Side-chain changes in a minibinder against a putative lumazine-binding protein

The site on this putative lumazine-binding protein from Pseudomonadota poses a mixed chemical problem. An exposed strand offers backbone hydrogen bonds, while the neighbouring helices and the strand's own side chains place nonpolar surface close to acidic groups. All structures and outcomes here are model predictions, and none comes from experiment.

Target sequence: MKLAAVFFATICMTSGVFAQDAEMAAATVPLQNYIRAHETGNADFVRKAFASDARVSGYMGGKLISWSVEQYAGRFNGKAANDEAQRKRSFEIVDLTQDAAVGKVVLDYPSIKFVDYMTLLKIDGEWKIVNKSFNAQVKPAPQK

Starting binder, 66 residues: EEVIEIEFNDSFRLRLAVGTEATLNLGGRTFDFSFSKLPDGRLRLRASIYASADPARRSLRIRRLD

Co-folded model of the target and the binder:
Amino acid sequence: MKLAAVFFATICMTSGVFAQDAEMAAATVPLQNYIRAHETGNADFVRKAFASDARVSGYMGGKLISWSVEQYAGRFNGKAANDEAQRKRSFEIVDLTQDAAVGKVVLDYPSIKFVDYMTLLKIDGEWKIVNKSFNAQVKPAPQK
Amino acid sequence: EEVIEIEFNDSFRLRLAVGTEATLNLGGRTFDFSFSKLPDGRLRLRASIYASADPARRSLRIRRLD
């Protein structure tokens, strides 16, 4: 069944599984950088993760905000949060087609949960977040 | 058999076969990975990252998803 390598060739002709696996792994890199920005407070990882003309948008306190990457980067203060040890983060590539993808990041913190919906493109050989739309869910006061 | 290789922040490389999950403890963090195929044929890769209960632990466990 080495011509089940025909599966490999068929997959390559139809955006093959190995090619999609490699692109899926590569598409996690901007999500990793995004998470590292939050872990460290280092805005340079935001600039690494996002395309320079990307937007960040969502509702905060009932108000729709929309920020450029530089406005968003400016919200990072260079320090890990005091409760970093209690913060949990996850990511997923929801779907990927050749050079375009959808990602989801969850930032599950003691006082607030963010769900980030990312669109990504492969730009000049590098995956970048080109849009973030988020939901913020303020949690009840911490229970110990 | 579908396999994904993740390079994570220049810290480690991990290979996962489809239908598996892995728990990695390294550098004071725990990483939970899963790599699966959805009923519609799409591949799914998920990762969770949080502080380790034992920051000194260095371990890798791989298991089949059911």
């Amino acid at each position: 069944m080495k011509l089940a390598a025909v599966f490999f060739a068929t997959i390559c002709m139809t955006s093959g599984v190995f090619a999609q696996d490699a692109e899926m792994a590569a598409a996690t890199v901007p999500l990793q950088n995004y998470i590292r920005a939050h872990e460290t407070g280092n805005a340079d990882f935001v600039r690494k993760a996002f395309a320079s003309d990307a937007r960040v948008s969502g509702y905060m306190g009932g108000k729709l905000i929309s920020w450029s990457v530089e406005q968003y980067a400016g919200r990072f203060n260079g320090k890990a949060a005091n409760d970093e040890a209690q913060r949990k983060r996850s990511f997923e590539i929801v779907d990927l087609t050749q050079d375009a993808a959808v990602g989801k990041v969850v930032l599950d913190y003691p006082s607030i949960k963010f769900v980030d919906y990312m669109t990504l493109l492969k730009i000049d050989g590098e995956w970048k977040i080109v849009n973030k739309s988020f939901n913020a869910q303020v949690k009840p006061a911490p229970q110990k | 058999e579908e396999v994904i290789e993740i390079e994570f922040n220049d810290s480690f490389r991990l290979r996962l076969a489809v239908g598996t999950e892995a728990t990695l403890n390294l550098g004071g963090r725990t990483f939970d990975f899963s790599f699966s195929k959805l009923p519609d044929g799409r591949l799914r890769l998920r990762a969770s990252i949080y502080a380790s209960a034992d920051p000194a632990r260095r371990s890798l466990r791989i298991r089949r998803l059911d």

Binder L45, A47 and I49 pair through their backbones with target I93, F91 and R89. Binder R44 and R46 form salt bridges with target E92, and binder R29 with target E39, while the binder's first strand lies against the helical part of the site. All changes are to the binder, and each mutant is made from and compared with the running best, initially the starting design.

R29Y/R46H/I49D gives far weaker predicted binding. No reliable pose emerges. The changes remove the arginines facing target E39 and E92 and put a carboxylate where isoleucine lay against target I35 and F91. Any of these could be costly.

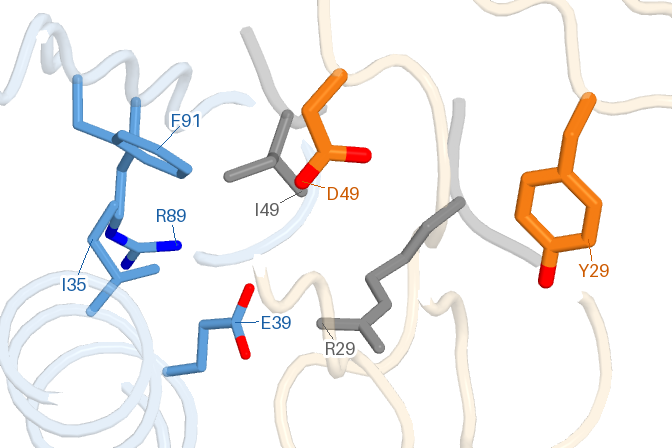
I49D and R29Y overlaid on the earlier pose near target I35, E39, R89 and F91, with old side chains gray, new ones orange and target residues blue. Throughout, dashed lines are the polar contacts of just the one model drawn; the text goes by what most predictions agree on, which may be fewer bonds.

S48N underperforms in silico. Serine and asparagine both only graze target R89 and S90, so the contacts do not explain the loss.

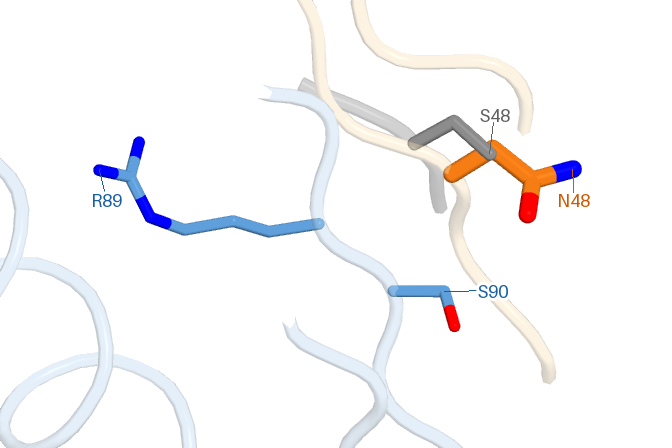
S48N beside target R89 and S90.

R42F/L43N/I49E is far inferior by the score, with no dependable pose. Binder R42 had hydrogen-bonded to the backbone of target V94, which a phenylalanine side chain cannot do. Polar groups also replace binder L43 and I49, which lay against target M24 and against target I35 and F91, respectively. The effects cannot be separated.

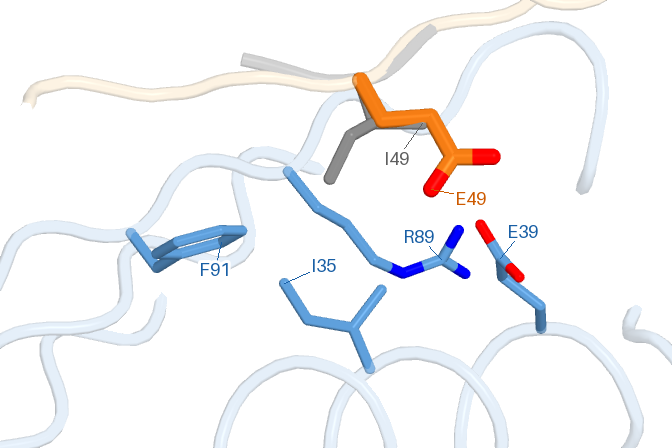
I49E overlaid on the earlier pose near target I35, E39, R89 and F91.

Predicted binding is also far weaker for E2Y/F35H/R46N, which cannot be placed with confidence. Binder E2 had rested on target V17, and binder F35 only brushed target D21 and M24. Losing the salt bridge from binder R46 to target E92 is a plausible cause, though it is not isolated.

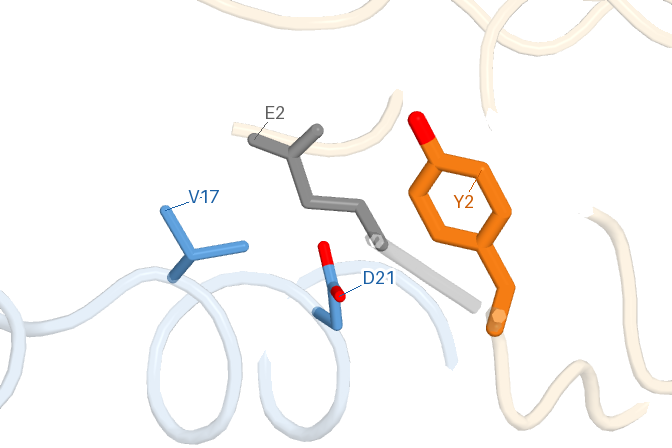
E2Y overlaid on the earlier pose near target V17 and D21.

I4G underperforms by a wide margin in silico. Isoleucine covered target M24 and A25, whereas glycine makes no lasting contact. Binder V3, F35 and L43 gain contacts with target D21, evidently without compensating. Glycine probably costs both nonpolar packing and rigidity in the first strand.

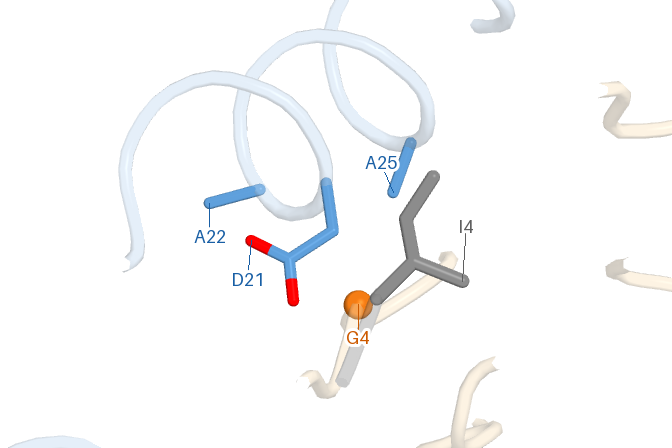
I4G near target D21, A22 and A25, with the old binder overlaid on the new pose.

I4V/F8Y/F35Y outperforms the starting design in silico and becomes the running best. Binder V4, still branched and nonpolar, sits against target D21 and A25 in place of M24 and A25. Binder Y8 keeps the aromatic contact with target Q32 and F91, and binder Y35 still only skims target D21 and M24. Elsewhere, binder V3 gains a backbone hydrogen bond to target D21, and binder R42 settles against target D95. The gain belongs to the changes as a set.

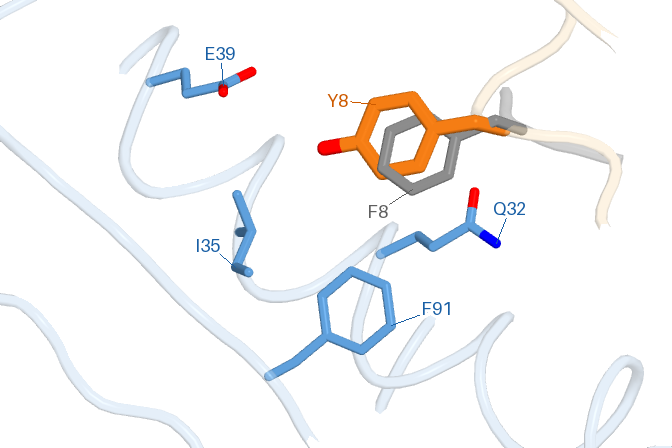
F8Y beside target Q32, I35, E39 and F91.

E7H/R42H/L43I is inferior by the score. Binder H7 keeps the backbone hydrogen bond to target Q32, binder H42 still meets target D95, and position 43 remains marginal. A mostly neutral histidine may suit that aspartate less well than arginine, but the similar contacts leave the cause open.

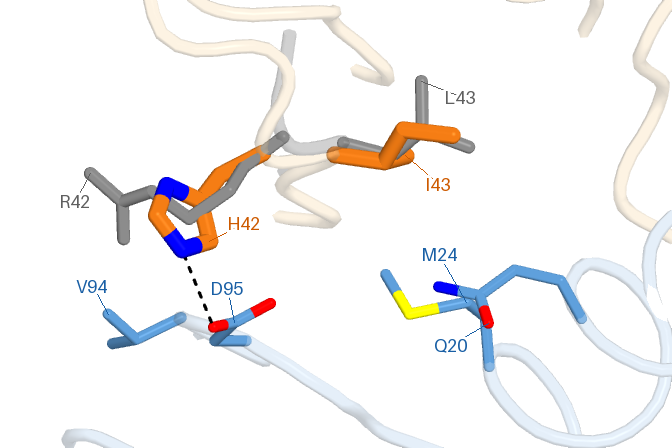
L43I and R42H near target Q20, M24, V94 and D95.

A47L makes predicted binding far weaker. Leucine keeps alanine's backbone pairing and side-chain contact with target F91, but binder Y8 and I49 lose their contacts with that ring. The larger side chain appears to crowd its neighbours away from it.

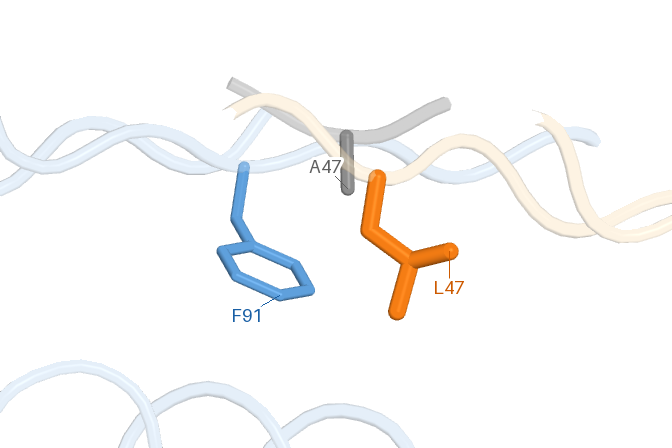
A47L beside target F91.

R42Y scores far below the running best and yields no trustworthy pose. Arginine lay against target D95, and this single change suggests that a rigid, neutral ring is a poor substitute for a flexible cation there.

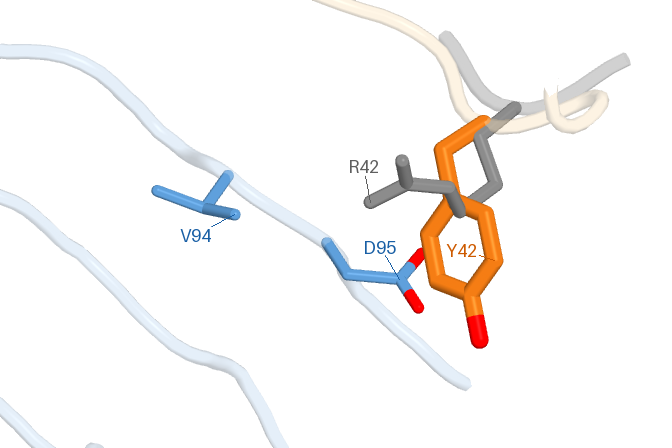
R42Y overlaid on the earlier pose near target V94 and D95.

R42Q/A47P/Y50F greatly underperforms in silico, again without a reliable pose. Proline lacks the backbone NH that strand pairing with target F91 calls for. The mutant also removes the positive charge beside target D95 and the hydroxyl of binder Y50, which lay against target K88, so proline is only one suspect.

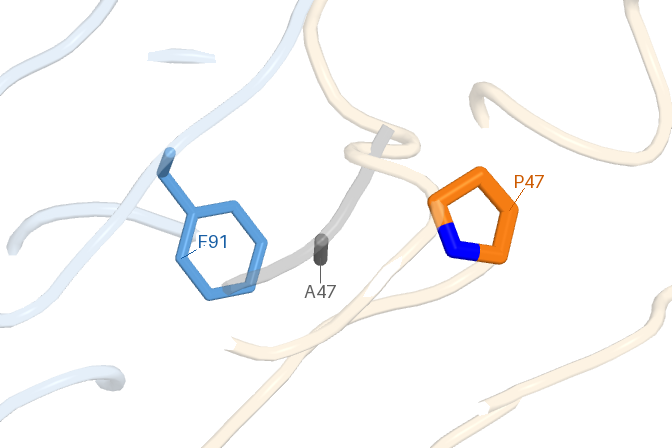
A47P overlaid on the earlier pose near target F91.

With R29E/R42T/L43S, predicted binding is far weaker. The pose shifts, and none of the new residues holds a steady contact. Binder V3 loses its hydrogen bond to target D21, and binder E7 and Y8 lose their contacts with target Q32. New contacts, from binder R44 to target V94 and binder P55 to target R36, do not make up for this. Repulsion between binder E29 and target E39 may contribute, as may the loss of arginine beside target D95.

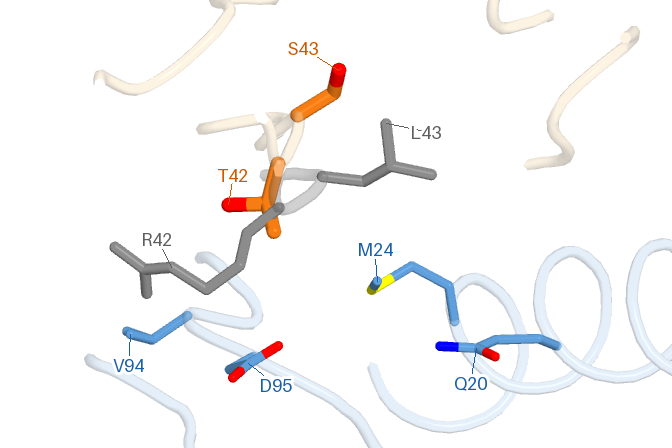
L43S and R42T with target Q20, M24, V94 and D95.

I49L is far inferior by the score, and no convincing pose is found. Isoleucine paired with the backbone of target R89 and lay against target F91. Leucine is similar in size and hydrophobicity, so shape probably matters: isoleucine's beta branch favors a strand and may fit the ring better.

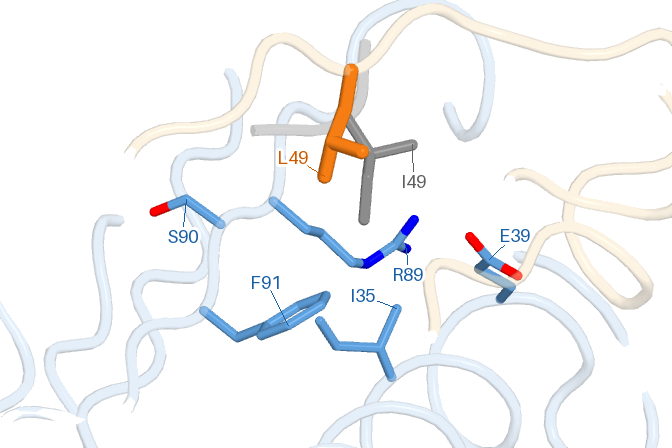
I49L overlaid on the earlier pose near target I35, E39, R89, S90 and F91.

E2R gives stronger predicted binding and is carried forward in the running best. Glutamate made only glancing contact with target D21, a like charge. Arginine forms a salt bridge with it and lies along target V17, so charge complementarity and added packing probably both help.

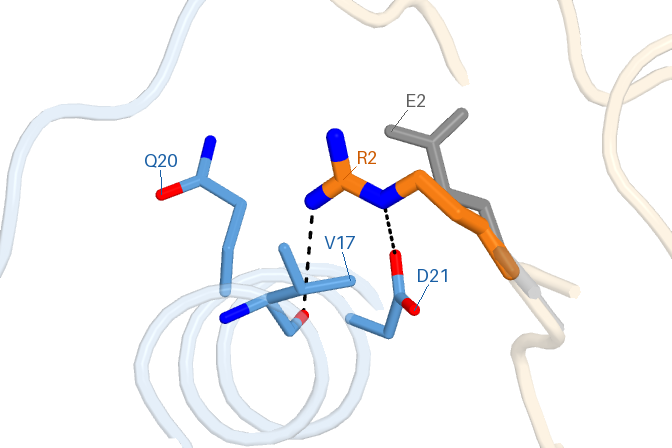
E2R beside target V17, Q20 and D21.

A47F underperforms heavily in silico and has no dependable pose. Alanine fitted against target F91 within the paired strand. As with leucine, the likely explanation is too little room for a large side chain.

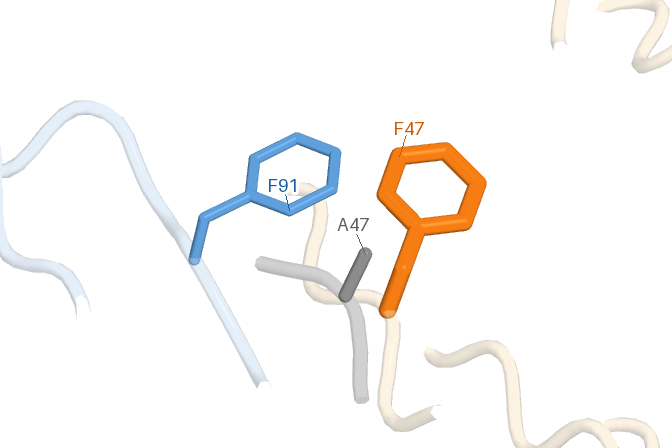
A47F overlaid on the earlier pose near target F91.

L60V leaves predicted binding about the same and is not kept. Neither residue is in steady contact with the target. Binder R2 picks up a contact with target Q20, to no clear benefit.

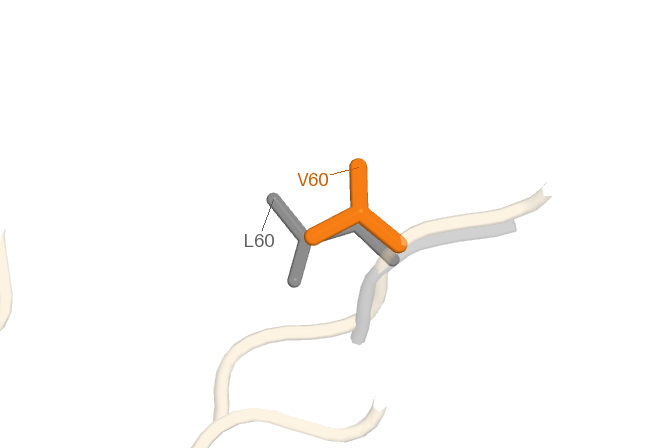
L60V, with no target residue close enough to be drawn.

V3A/D10G/S11L is roughly level by the score, so the running best stands. Binder position 3 hydrogen-bonds to target D21 through its backbone, which alanine preserves. Binder positions 10 and 11 make no lasting target contact before or after.

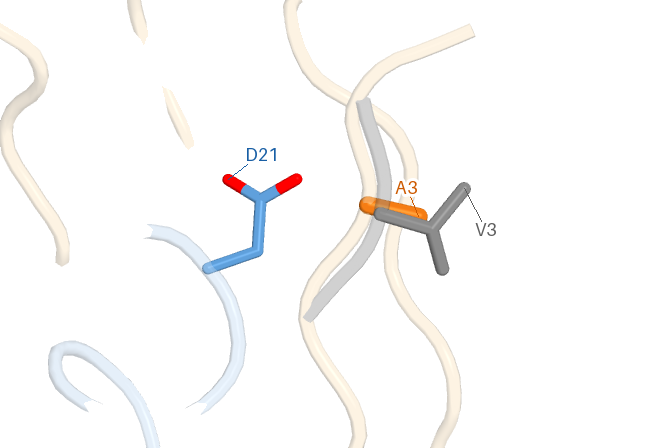
V3A beside target D21.

R29N/R44D/A47L gives far weaker predicted binding and no reliable pose. It removes the salt bridge to target E39 and turns the arginine at binder position 44 into a like charge facing target E92. Because A47L is very costly alone, the share due to the charge changes is unknown.

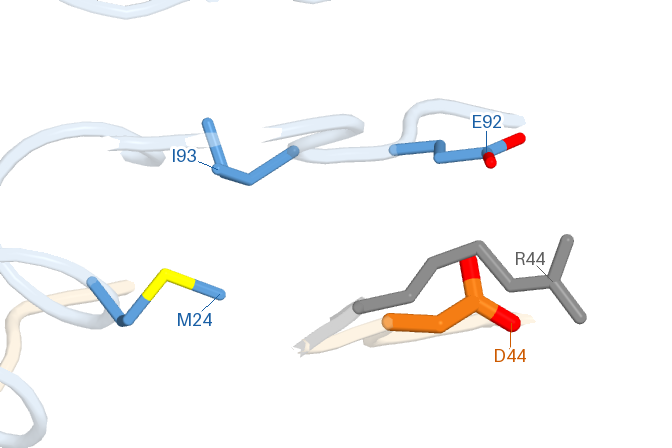
R44D overlaid on the earlier pose near target M24, E92 and I93.

The best design overall carries E2R/I4V/F8Y/F35Y and is far superior to the start by the score. Its interface is predicted with confidence, retaining the strand pairing and including a hydrogen bond from binder Y35 to target D21.

Final binder: ERVVEIEYNDSFRLRLAVGTEATLNLGGRTFDFSYSKLPDGRLRLRASIYASADPARRSLRIRRLD

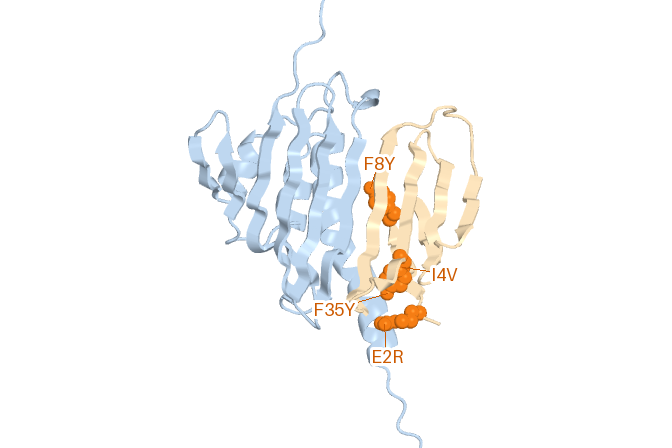
The whole final complex, with the target pale blue, the binder pale orange and the side chains that differ from the start as orange spheres.

The predictions favor a binder strand that pairs with target R89, F91 and I93. Along it, they favor a small alanine at binder position 47 and isoleucine at 49, sharing target F91 with an aromatic residue at 8, and serine over asparagine at 48. Binder L45 covers target M24 and T28, binder Y50 meets target K88, and the backbone at binder positions 7 and 9 hydrogen-bonds to target Q32. Binder position 4 appears to need a nonpolar side chain such as valine or isoleucine.

Around this core, the predictions favor arginines facing the target's acids. Single changes support binder R2 at target D21 and binder R42 at target D95. The case for binder R29 at target E39, and binder R44 and R46 at target E92, rests on contacts and combined changes. Binder positions 3, 10, 11 and 60 tolerate the changes tried. The predictions disfavor bulk at 47, leucine at 49, glycine at 4 and tyrosine at 42 and, with less certainty, proline in the pairing strand and acidic groups beside target F91 or the target's own carboxylates.